# A nanobody against Saprospira adenylate kinase

Target, adenylate kinase from Saprospira: MNFKSMKTLLLLEPPYAVYSLEVEELALQEDYYYLSLSDLFMQEAGSKSALGQSLGELDAKDRYKQLMQSKLRKLPRNIKAGWLLDPDCISSLEEAQALKELLEELNHPLDAIIIGQATAENLLAEVPDYEDKETAAEEIKDYFVKLLPGILQIFPEVPQLELSEQDDWKALHKQIRKLLRGTTQEN

Starting nanobody, numbered sequentially along the chain: QVQLVESGGGLVQAGGSLRLSCAASGFTGRVWRMEWYRQAPGKEREGLAGIYIRGHGTRYADSVKGRFTISRDNAKNTVYLQMNSLKPEDTAVYYCNVKTRAVGEPSEDYWGQGTQVTVSA

Folding the sequences together gives this model.
């Protein structure tokens, strides 16, 4: 009998936000696995595995599913506080739907979505001067208008928890720890 | 301590290619972006390309888009700049830059010493 259950958390943040840097650090300290799609892709592309050698030949949806499935099936279910999925695990509504199907297949549904809040003004201030600001503004707008609402519609019963902008790191870290510990203690 | 070492510069004819590398070591902070810049004599330093650590994409200045490609080897903390179809106006010292972020403080920049690229007509 397993007396311990893992939690599955998804972090969402708009382009140019950096919540994921702080959240990853604290999630590791709170005994979570932290999962990044780009890290998985780089690890697998550099390996001699059958999947690693075939990545370039798969279409985007199949590549996503096989990478995520390969990692998520291997994670132990009984010794960590949970899984925390980096924002790069969902870059489109197709990926969000694929993730939902995969988590249902694995019987490991999302327990919460953590939403990093930021104003468009603050995000635009982070755009490097060599990038086209109009393109960046469009990307930011698409996140708030299309991607975030669409993801939330795909996961309509999953609790939403918010991270708000903070003036100092101590307040931000306290907020993050509260979310990580609260989701492991209450549903 | 942080060290950034660029390599791969040199003399090349117009239309040619070079691949720059930047090996980064000694980081204990929160690295979130790696970038390439250049500075020609008498001109301001300009940003060329950037790559986010988590693979949130790559970005390019209009002047190099389509000719230059930034990439990264996550396992080695090494960033690359593949430069194709080089022009004499690409002649400059090329610098890699690593951006770190500490909560409650501005982003910090770390710079390499630079590598010279000279494109002859």
């Amino acid at each position: 009998m397993n007396f311990k259950s893992m939690k599955t958390l998804l972090l969402l943040e708009p382009p140019y936000a950096v919540y994921s840097l702080e959240v990853e650090e604290l999630a590791l300290q709170e005994d979570y696995y932290y999962l990044s799609l780009s890290d998985l892709f780089m690890q697998e592309a550099g390996s001699k595995s059958a999947l690693g050698q075939s990545l370039g030949e798969l279409d985007a949806k199949d590549r996503y599913k096989q990478l995520m499935q390969s990692k998520l099936r291997k994670l132990p279910r009984n010794i960590k506080a949970g899984w925390l999925l980096d924002p790069d695990c969902i870059s489109s509504l197709e990926e969000a739907q694929a993730l939902k199907e995969l988590l249902e297949e694995l019987n490991h549904p999302l327990d919460a979505i953590i939403i990093g809040q930021a104003t468009a003004e603050n995000l635009l201030a982070e755009v490097p001067d060599y990038e086209d600001k109009e393109t960046a503004a469009e990307e930011i707008k698409d996140y708030f208008v299309k991607l975030l609402p669409g993801i939330l519609q795909i996961f309509p019963e999953v609790p939403q928890l918010e991270l708000s902008e903070q003036d100092d790191w101590k307040a931000l870290h306290k907020q993050i720890r509260k979310l990580l510990r609260g989701t492991t203690q209450e549903n | 301590q942080v060290q950034l070492v660029e390599s791969g510069g040199g003399l090349v004819q117009a239309g040619g290619s070079l691949r720059l590398s930047c090996a980064a070591s000694g980081f204990t902070g929160r690295v979130w972006r790696m970038e390439w810049y250049r500075q020609a004599p008498g001109k301001e330093r300009e940003g060329l390309a950037g790559i986010y650590i988590r693979g949130h994409g790559t970005r390019y200045a209009d002047s190099v888009k389509g000719r230059f490609t930034i990439s990264r080897d996550n396992a080695k903390n090494t960033v690359y700049l593949q430069m194709n179809s080089l022009k004499p106006e690409d002649t400059a010292v090329y610098y890699c830059n690593v951006k770190t972020r500490a909560v409650g403080e501005p982003s910090e920049d770390y710079w390499g010493q630079g590598t010279q690229v000279t494109v002859s007509a």

None of these binders was made or tested, so every structure and outcome is a computed prediction.

## The CDR2 and CDR3 loops

In the first trial, due to Y52N and V103D on the binder, the predicted interaction was severely undermined. Tyr52 in CDR2 had rested against target Tyr16, while Val103 in CDR3 had grazed target Glu22 and His173. The variant could not be placed reliably. Losing an aromatic ring and putting a carboxylate near a glutamate were both plausible costs. The starting design remained the incumbent, the best so far and the base for the next trial.

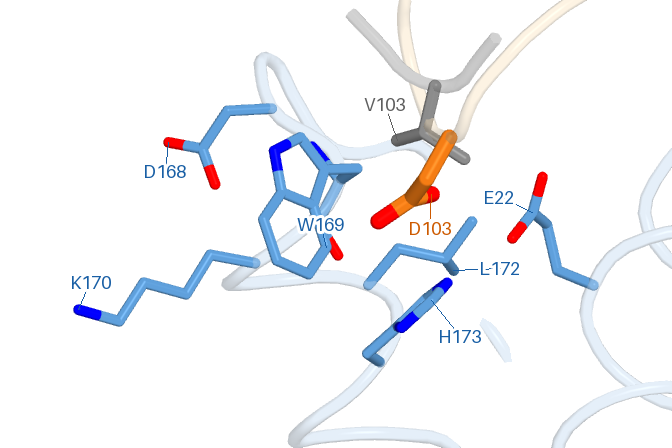
V103D near target Glu22 and His173, overlaid on the earlier pose, with the old side chain gray, the new one orange and target residues blue. The close-ups each come from a single predicted structure, whose polar contacts are dashed; the text follows the consensus of the predictions, so the two can differ.

Judged against the incumbent, the R101N variant's modelled hold on the target was looser. Arg101 in CDR3 had lain against target Val18 and Leu21 and formed a salt bridge with Glu126. Short, neutral asparagine probably could not span that distance, and no dependable pose emerged.

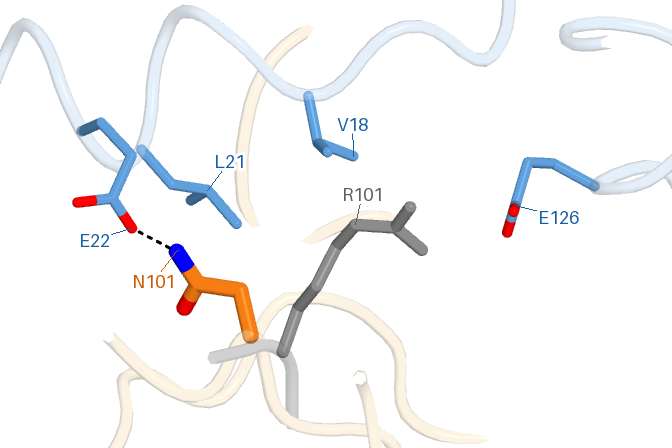
R101N beside target Val18, Leu21 and Glu126.

As I read the prediction, L48I with R54Y was a heavy loss for binding. Framework Leu48 had only brushed target Tyr130, whereas Arg54 in CDR2 had touched target Ser36 and paired with Glu24 and Asp39. Removing a positive charge from that acidic patch seemed the likelier cause, although the variant gave no trustworthy pose to check.

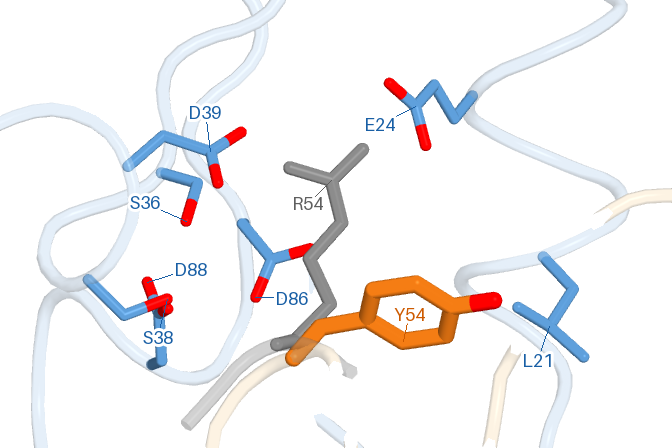
R54Y, overlaid on the earlier pose, among target Glu24, Ser36 and Asp39.

A49G and R101K on the binder sent predicted binding up, and this variant became the incumbent. Framework position 49 stayed at the fringe of target Tyr130. Lys101 kept target Val18 but gave up Leu21 and the Glu126 salt bridge, while binder Trp32 gained contact with that glutamate. These contacts did not readily explain the improvement.

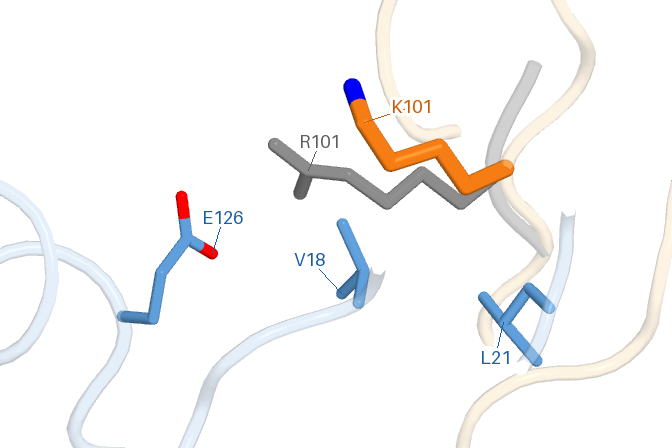
R101K beside target Val18, Leu21 and Glu126.

The computed affinity of the V103S and G104Y variant came out behind the incumbent's. In CDR3, Val103 had by now settled against target Glu22 and Trp169, but serine only skimmed Glu22. Tyr104 reached Trp169, where glycine had had no steady partner, and binder His56 met target Tyr16. The new contacts apparently did not repay the loss of valine's packing or glycine's flexibility.

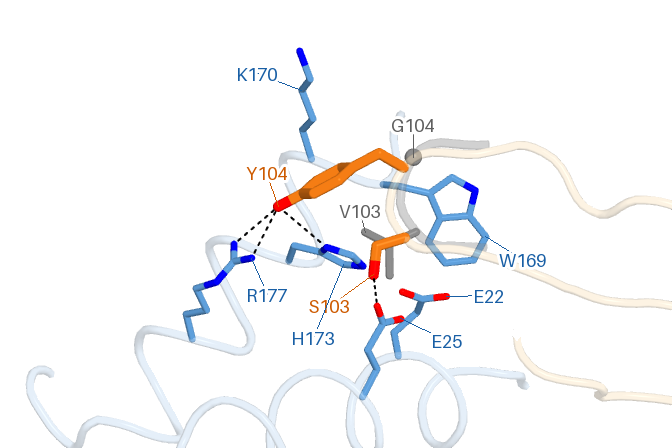
V103S and G104Y near target Glu22 and Trp169, with the old binder overlaid on the new pose.

## CDR1 and the strand beside target Tyr130

Predicted binding by the V31Y and G49L variant trailed far behind that of the incumbent. Val31 in CDR1 and framework Gly49 had made only glancing contact with target Leu21 and Tyr130, respectively. Either larger side chain might have crowded its neighbours, but without a credible pose this remained a guess.

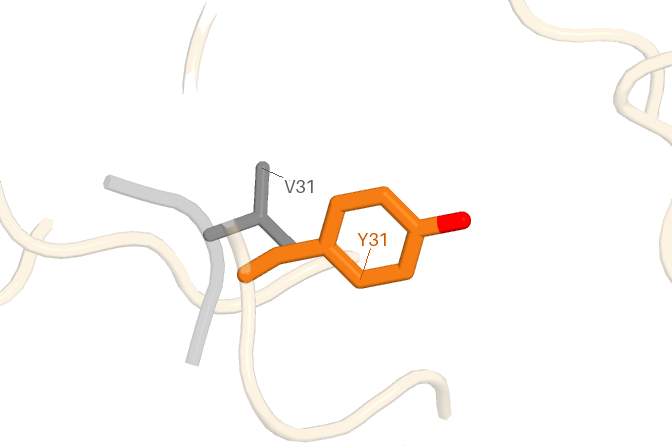
V31Y, with no target residue near enough to be drawn.

With G50S and G104I, the modelled interaction was weakened. Gly50 in CDR2 had hydrogen-bonded through its backbone to target Tyr130, and serine bonded to Glu131 instead. In CDR3, Ile104 found no lasting partner, just like the glycine before it. The exchanged bond may have been poorer, or the branched isoleucine may have constrained the loop.

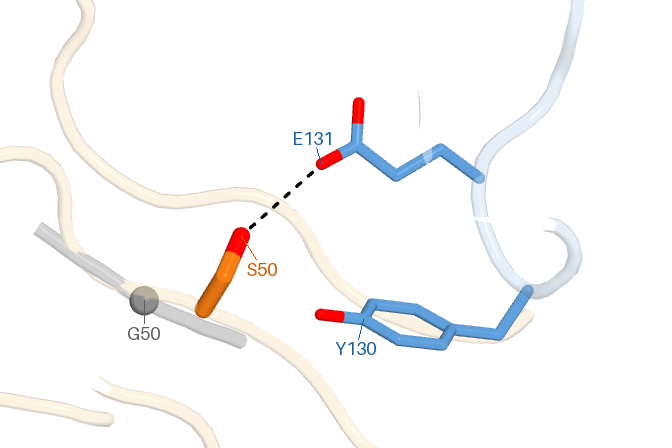
G50S beside target Tyr130 and Glu131.

Compared with the incumbent, the R30Y and K101L variant had a much looser predicted hold. Arg30 in CDR1 had leaned on target Leu21 and Glu25 and hydrogen-bonded to the Leu21 backbone, while binder Lys101 had touched target Val18. The variant had no convincing placement. Removing two positive charges probably suited this acidic surface poorly.

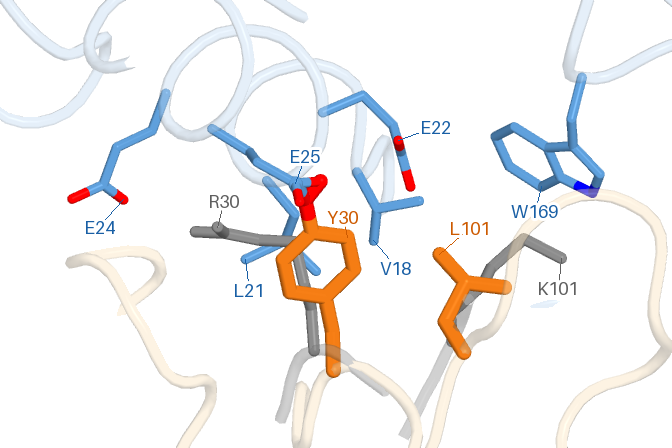
R30Y and K101L near target Val18, Leu21 and Glu25.

## The loop tips and the framework before CDR2

On my reading, G55P with A102F was a predicted gain for binding, and both substitutions were carried forward. Gly55 in CDR2 had hovered by target Asp86 and Asp88, whereas proline sat against Tyr16. In CDR3, Ala102 had scarcely reached target Glu22, whereas phenylalanine lay against Trp169. Both new rings thus met aromatic partners, and either could have helped by burying nonpolar surface. Binder Tyr52 also gained target Pro128 and Tyr130, although some contacts lapsed, including binder Arg54's salt bridge to target Glu24.

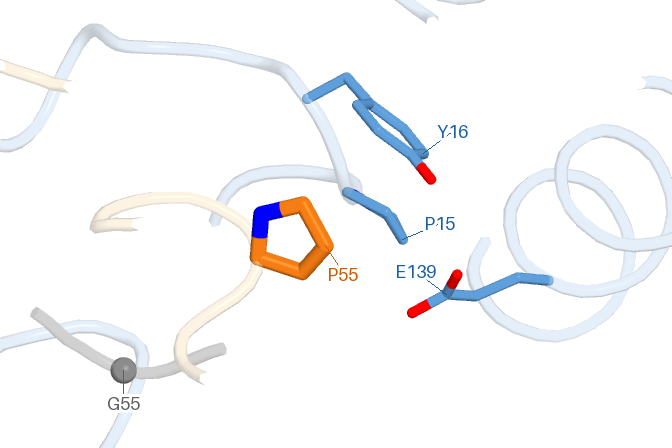
G55P near target Pro15 and Tyr16, with the old binder overlaid on the new pose.

L48Y and F102Y on the binder sent computed binding sharply down. Tyr102 still lay against target Trp169, while framework Tyr48 lost leucine's faint contact with target Tyr130. Binder Tyr52 let go of target Tyr130 and Glu131, although binder Trp32 and Arg54 gained contacts around target Leu21. A bulky framework residue may have disturbed the Tyr130 side of the interface, but the trial did not isolate it.

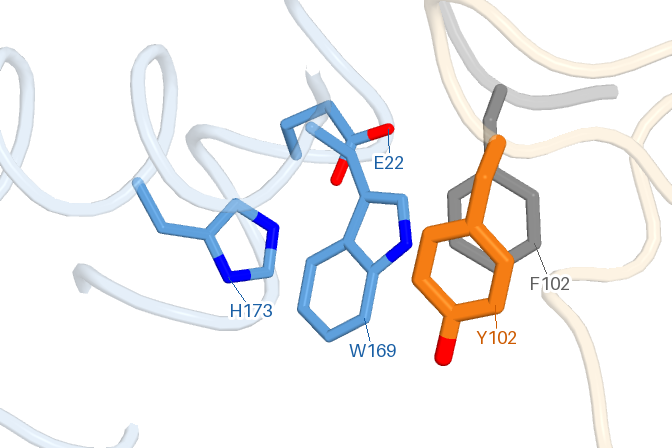
F102Y beside target Glu22, Trp169 and His173.

The expected affinity of the G49F and R54K variant came out far behind, with no reliable pose. Binder Arg54 had formed salt bridges with target Glu13 and Asp86, touched Ala17 and hydrogen-bonded to Ser20. Lysine kept the charge but perhaps could not replace arginine's broad array of hydrogen-bond donors. Equally, phenylalanine may not have fitted where Gly49 had skirted target Tyr130.

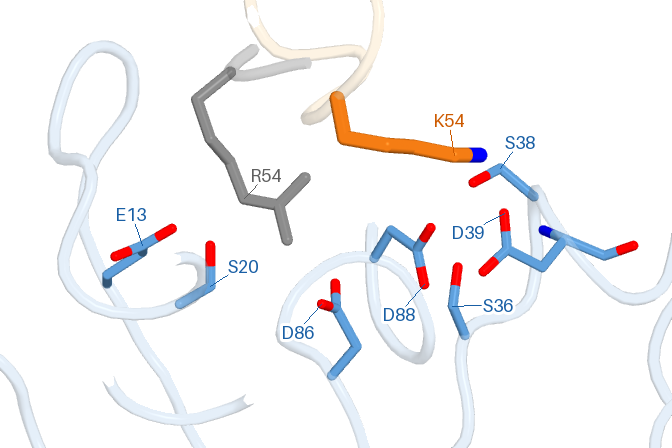
R54K, overlaid on the earlier pose, among target Glu13, Ser20 and Asp86.

Modelled binding by the G47A variant fell far short of the incumbent's. Framework Gly47 had made only marginal contact with target Tyr130, yet one added methyl group left the complex without a well-defined pose. The position probably needed glycine's small size or backbone freedom, a requirement that its sparse contacts did not reveal.

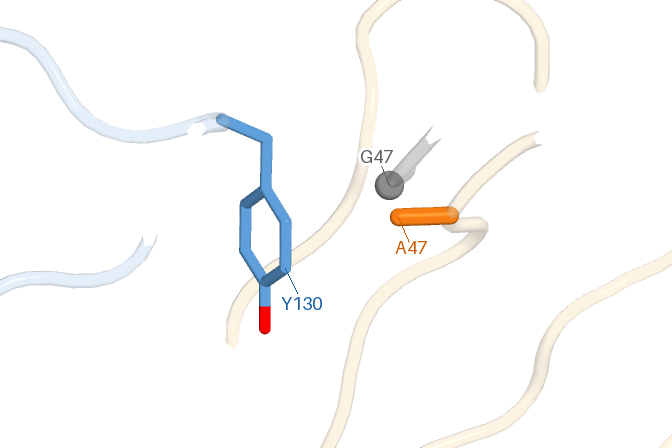
G47A beside target Tyr130.

## Along the target helix from Val18 to Glu22

Due to R30P, the predicted interaction was reinforced, giving a new incumbent. Proline in CDR1 kept target Leu21 but surrendered arginine's salt bridges to Glu22 and Glu25. Binder Trp32 regained target Leu21, and binder Val103 gained target Glu165 and a backbone hydrogen bond to Glu22, while binder Arg59 lost target Glu139. Proline may have stiffened the loop in a useful shape, outweighing the lost charge pairs.

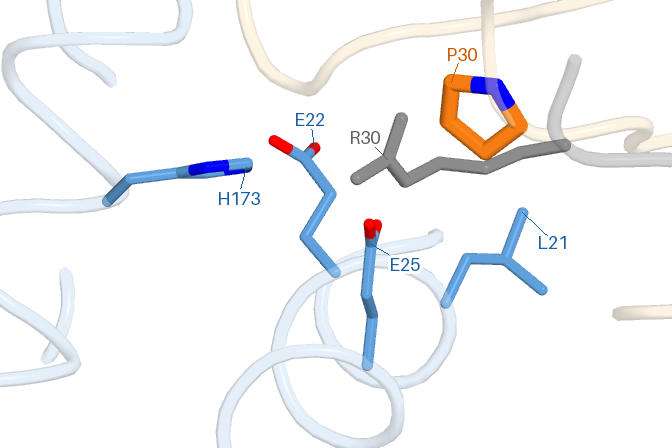
R30P beside target Leu21, Glu22 and Glu25.

Against that incumbent, the V103L variant's computed grip was looser. Leucine kept valine's contacts with target Val18, Tyr19 and Leu172, but lost Glu165 and replaced the backbone hydrogen bond to Glu22 with simple packing. Nearby, binder Lys101 lost its packing against target Glu126, and binder Phe102 left target Glu22 and Trp169. The extra carbon seemed to have nudged CDR3 out of place.

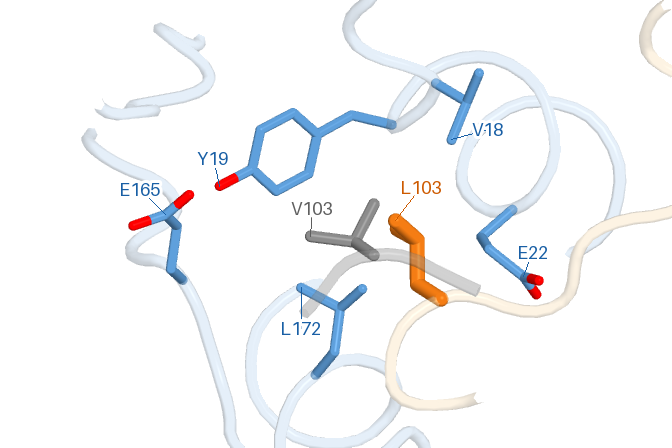
V103L among target Val18, Tyr19, Glu22 and Leu172.

As I saw it, K99V with V103S was a gain for predicted binding, and both joined the incumbent. Position 99 in CDR3 had no steady target partner before or after. Ser103 shed several of valine's packing contacts but added hydrogen bonds to target Glu22 and the backbone of Tyr19. Binder Arg54 exchanged target Glu13 for Glu24 and Asp39, while binder Tyr52 lost target Pro128 and its bond to Tyr130. V103S had earlier been part of a losing pair, so its value may have depended on the surrounding loop, or K99V may have helped indirectly.

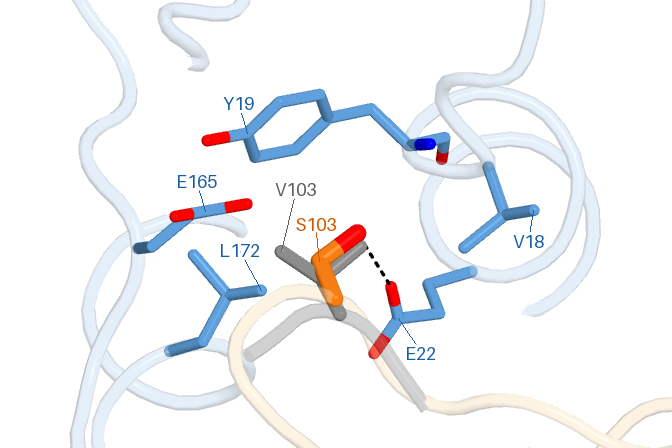
V103S beside target Tyr19 and Glu22.

## Around target Trp169, Tyr130 and Tyr19

I53S and F102Y on the binder left predicted binding about flat, and the incumbent stayed. Serine in CDR2 nearly lost isoleucine's contact with target Leu21. Tyr102 kept target Trp169 and His173 and added Glu22, and binder Arg54 picked up target Ser20. Opposing effects might have cancelled, but the result suggested that L48Y had been the greater burden when paired with F102Y.

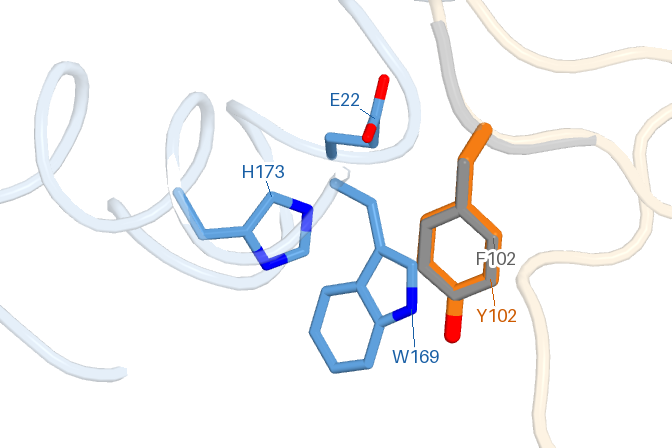
F102Y against target Glu22, Trp169 and His173.

The modelled affinity of the G50S and S107N variant came out behind. Ser50 hydrogen-bonded to target Tyr130 and Glu131, where glycine had only grazed Tyr130, and Asn107 in CDR3 preserved serine's bond to target Glu126. Other contacts formed too, but binder Ser103 lost target Tyr19 and binder Arg59 lost target Tyr130. Tightening one side of the interface may have pulled the other away.

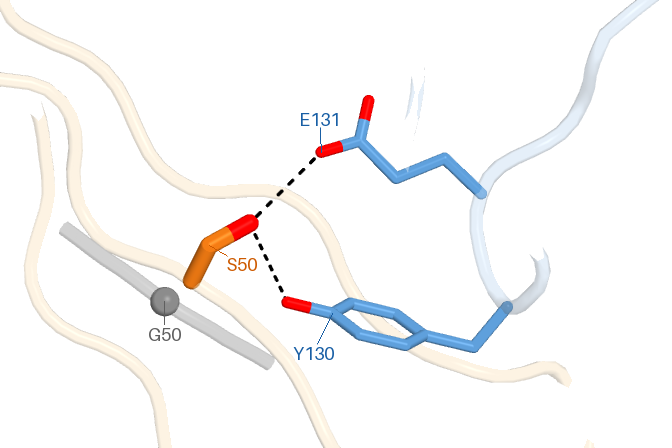
G50S next to target Tyr130 and Glu131.

Predicted binding by the G104N variant resembled that of the incumbent, so the substitution was not kept. Gly104 in CDR3 had lightly brushed target Glu165 and Gln166, whereas asparagine hydrogen-bonded to Tyr19. That bond perhaps only repaid the cost of stripping water from the amide.

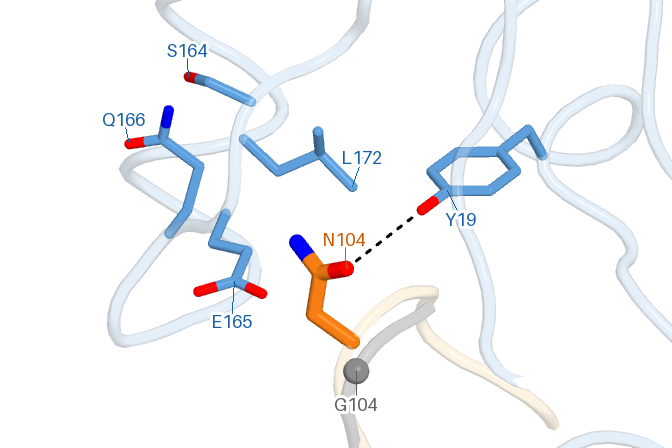
G104N near target Tyr19, Glu165 and Gln166.

## The interface as a whole

The best design carried R30P, A49G, G55P, K99V, R101K, A102F and V103S. It had a confidently modelled interface and was predicted to bind far better than the starting nanobody.

Its sequence: QVQLVESGGGLVQAGGSLRLSCAASGFTGPVWRMEWYRQAPGKEREGLGGIYIRPHGTRYADSVKGRFTISRDNAKNTVYLQMNSLKPEDTAVYYCNVVTKFSGEPSEDYWGQGTQVTVSA

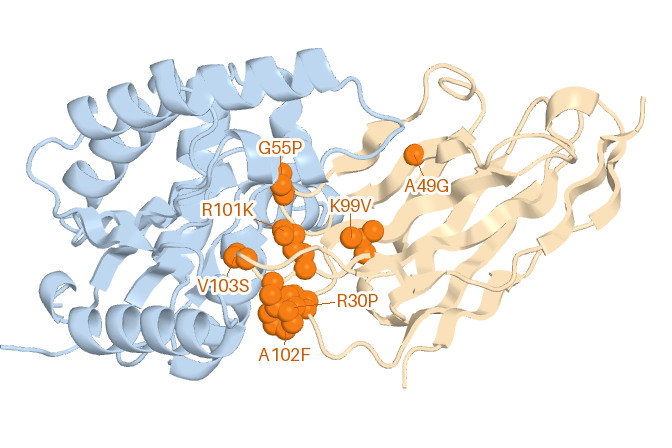
The final complex, with the target pale blue, the binder pale orange and side chains that differ from the start as orange spheres.

The predictions favored nonpolar packing flanked by positive charge. Binder Pro30, Trp32 and Ile53 covered target Leu21, and an aromatic ring at binder position 102 met target Trp169 and His173. Binder Arg54 paired with target Glu24, Asp39 and Asp86, and binder Arg59 with target Glu131. A long cationic side chain suited position 101, where lysine ultimately bridged to target Glu126. Hydrogen bonds completed the fit, from binder Glu35 to target Tyr130 and from the small binder Ser103 to target Tyr19 and Glu22.

The predictions also favored glycine at binder positions 47, 49 and 50, though only position 47 was tested alone. They argued directly against alanine at 47, asparagine at 101 and leucine at 103. Less certainly, since the substitutions came in pairs, they argued against replacing binder Leu48, Tyr52 or Arg54.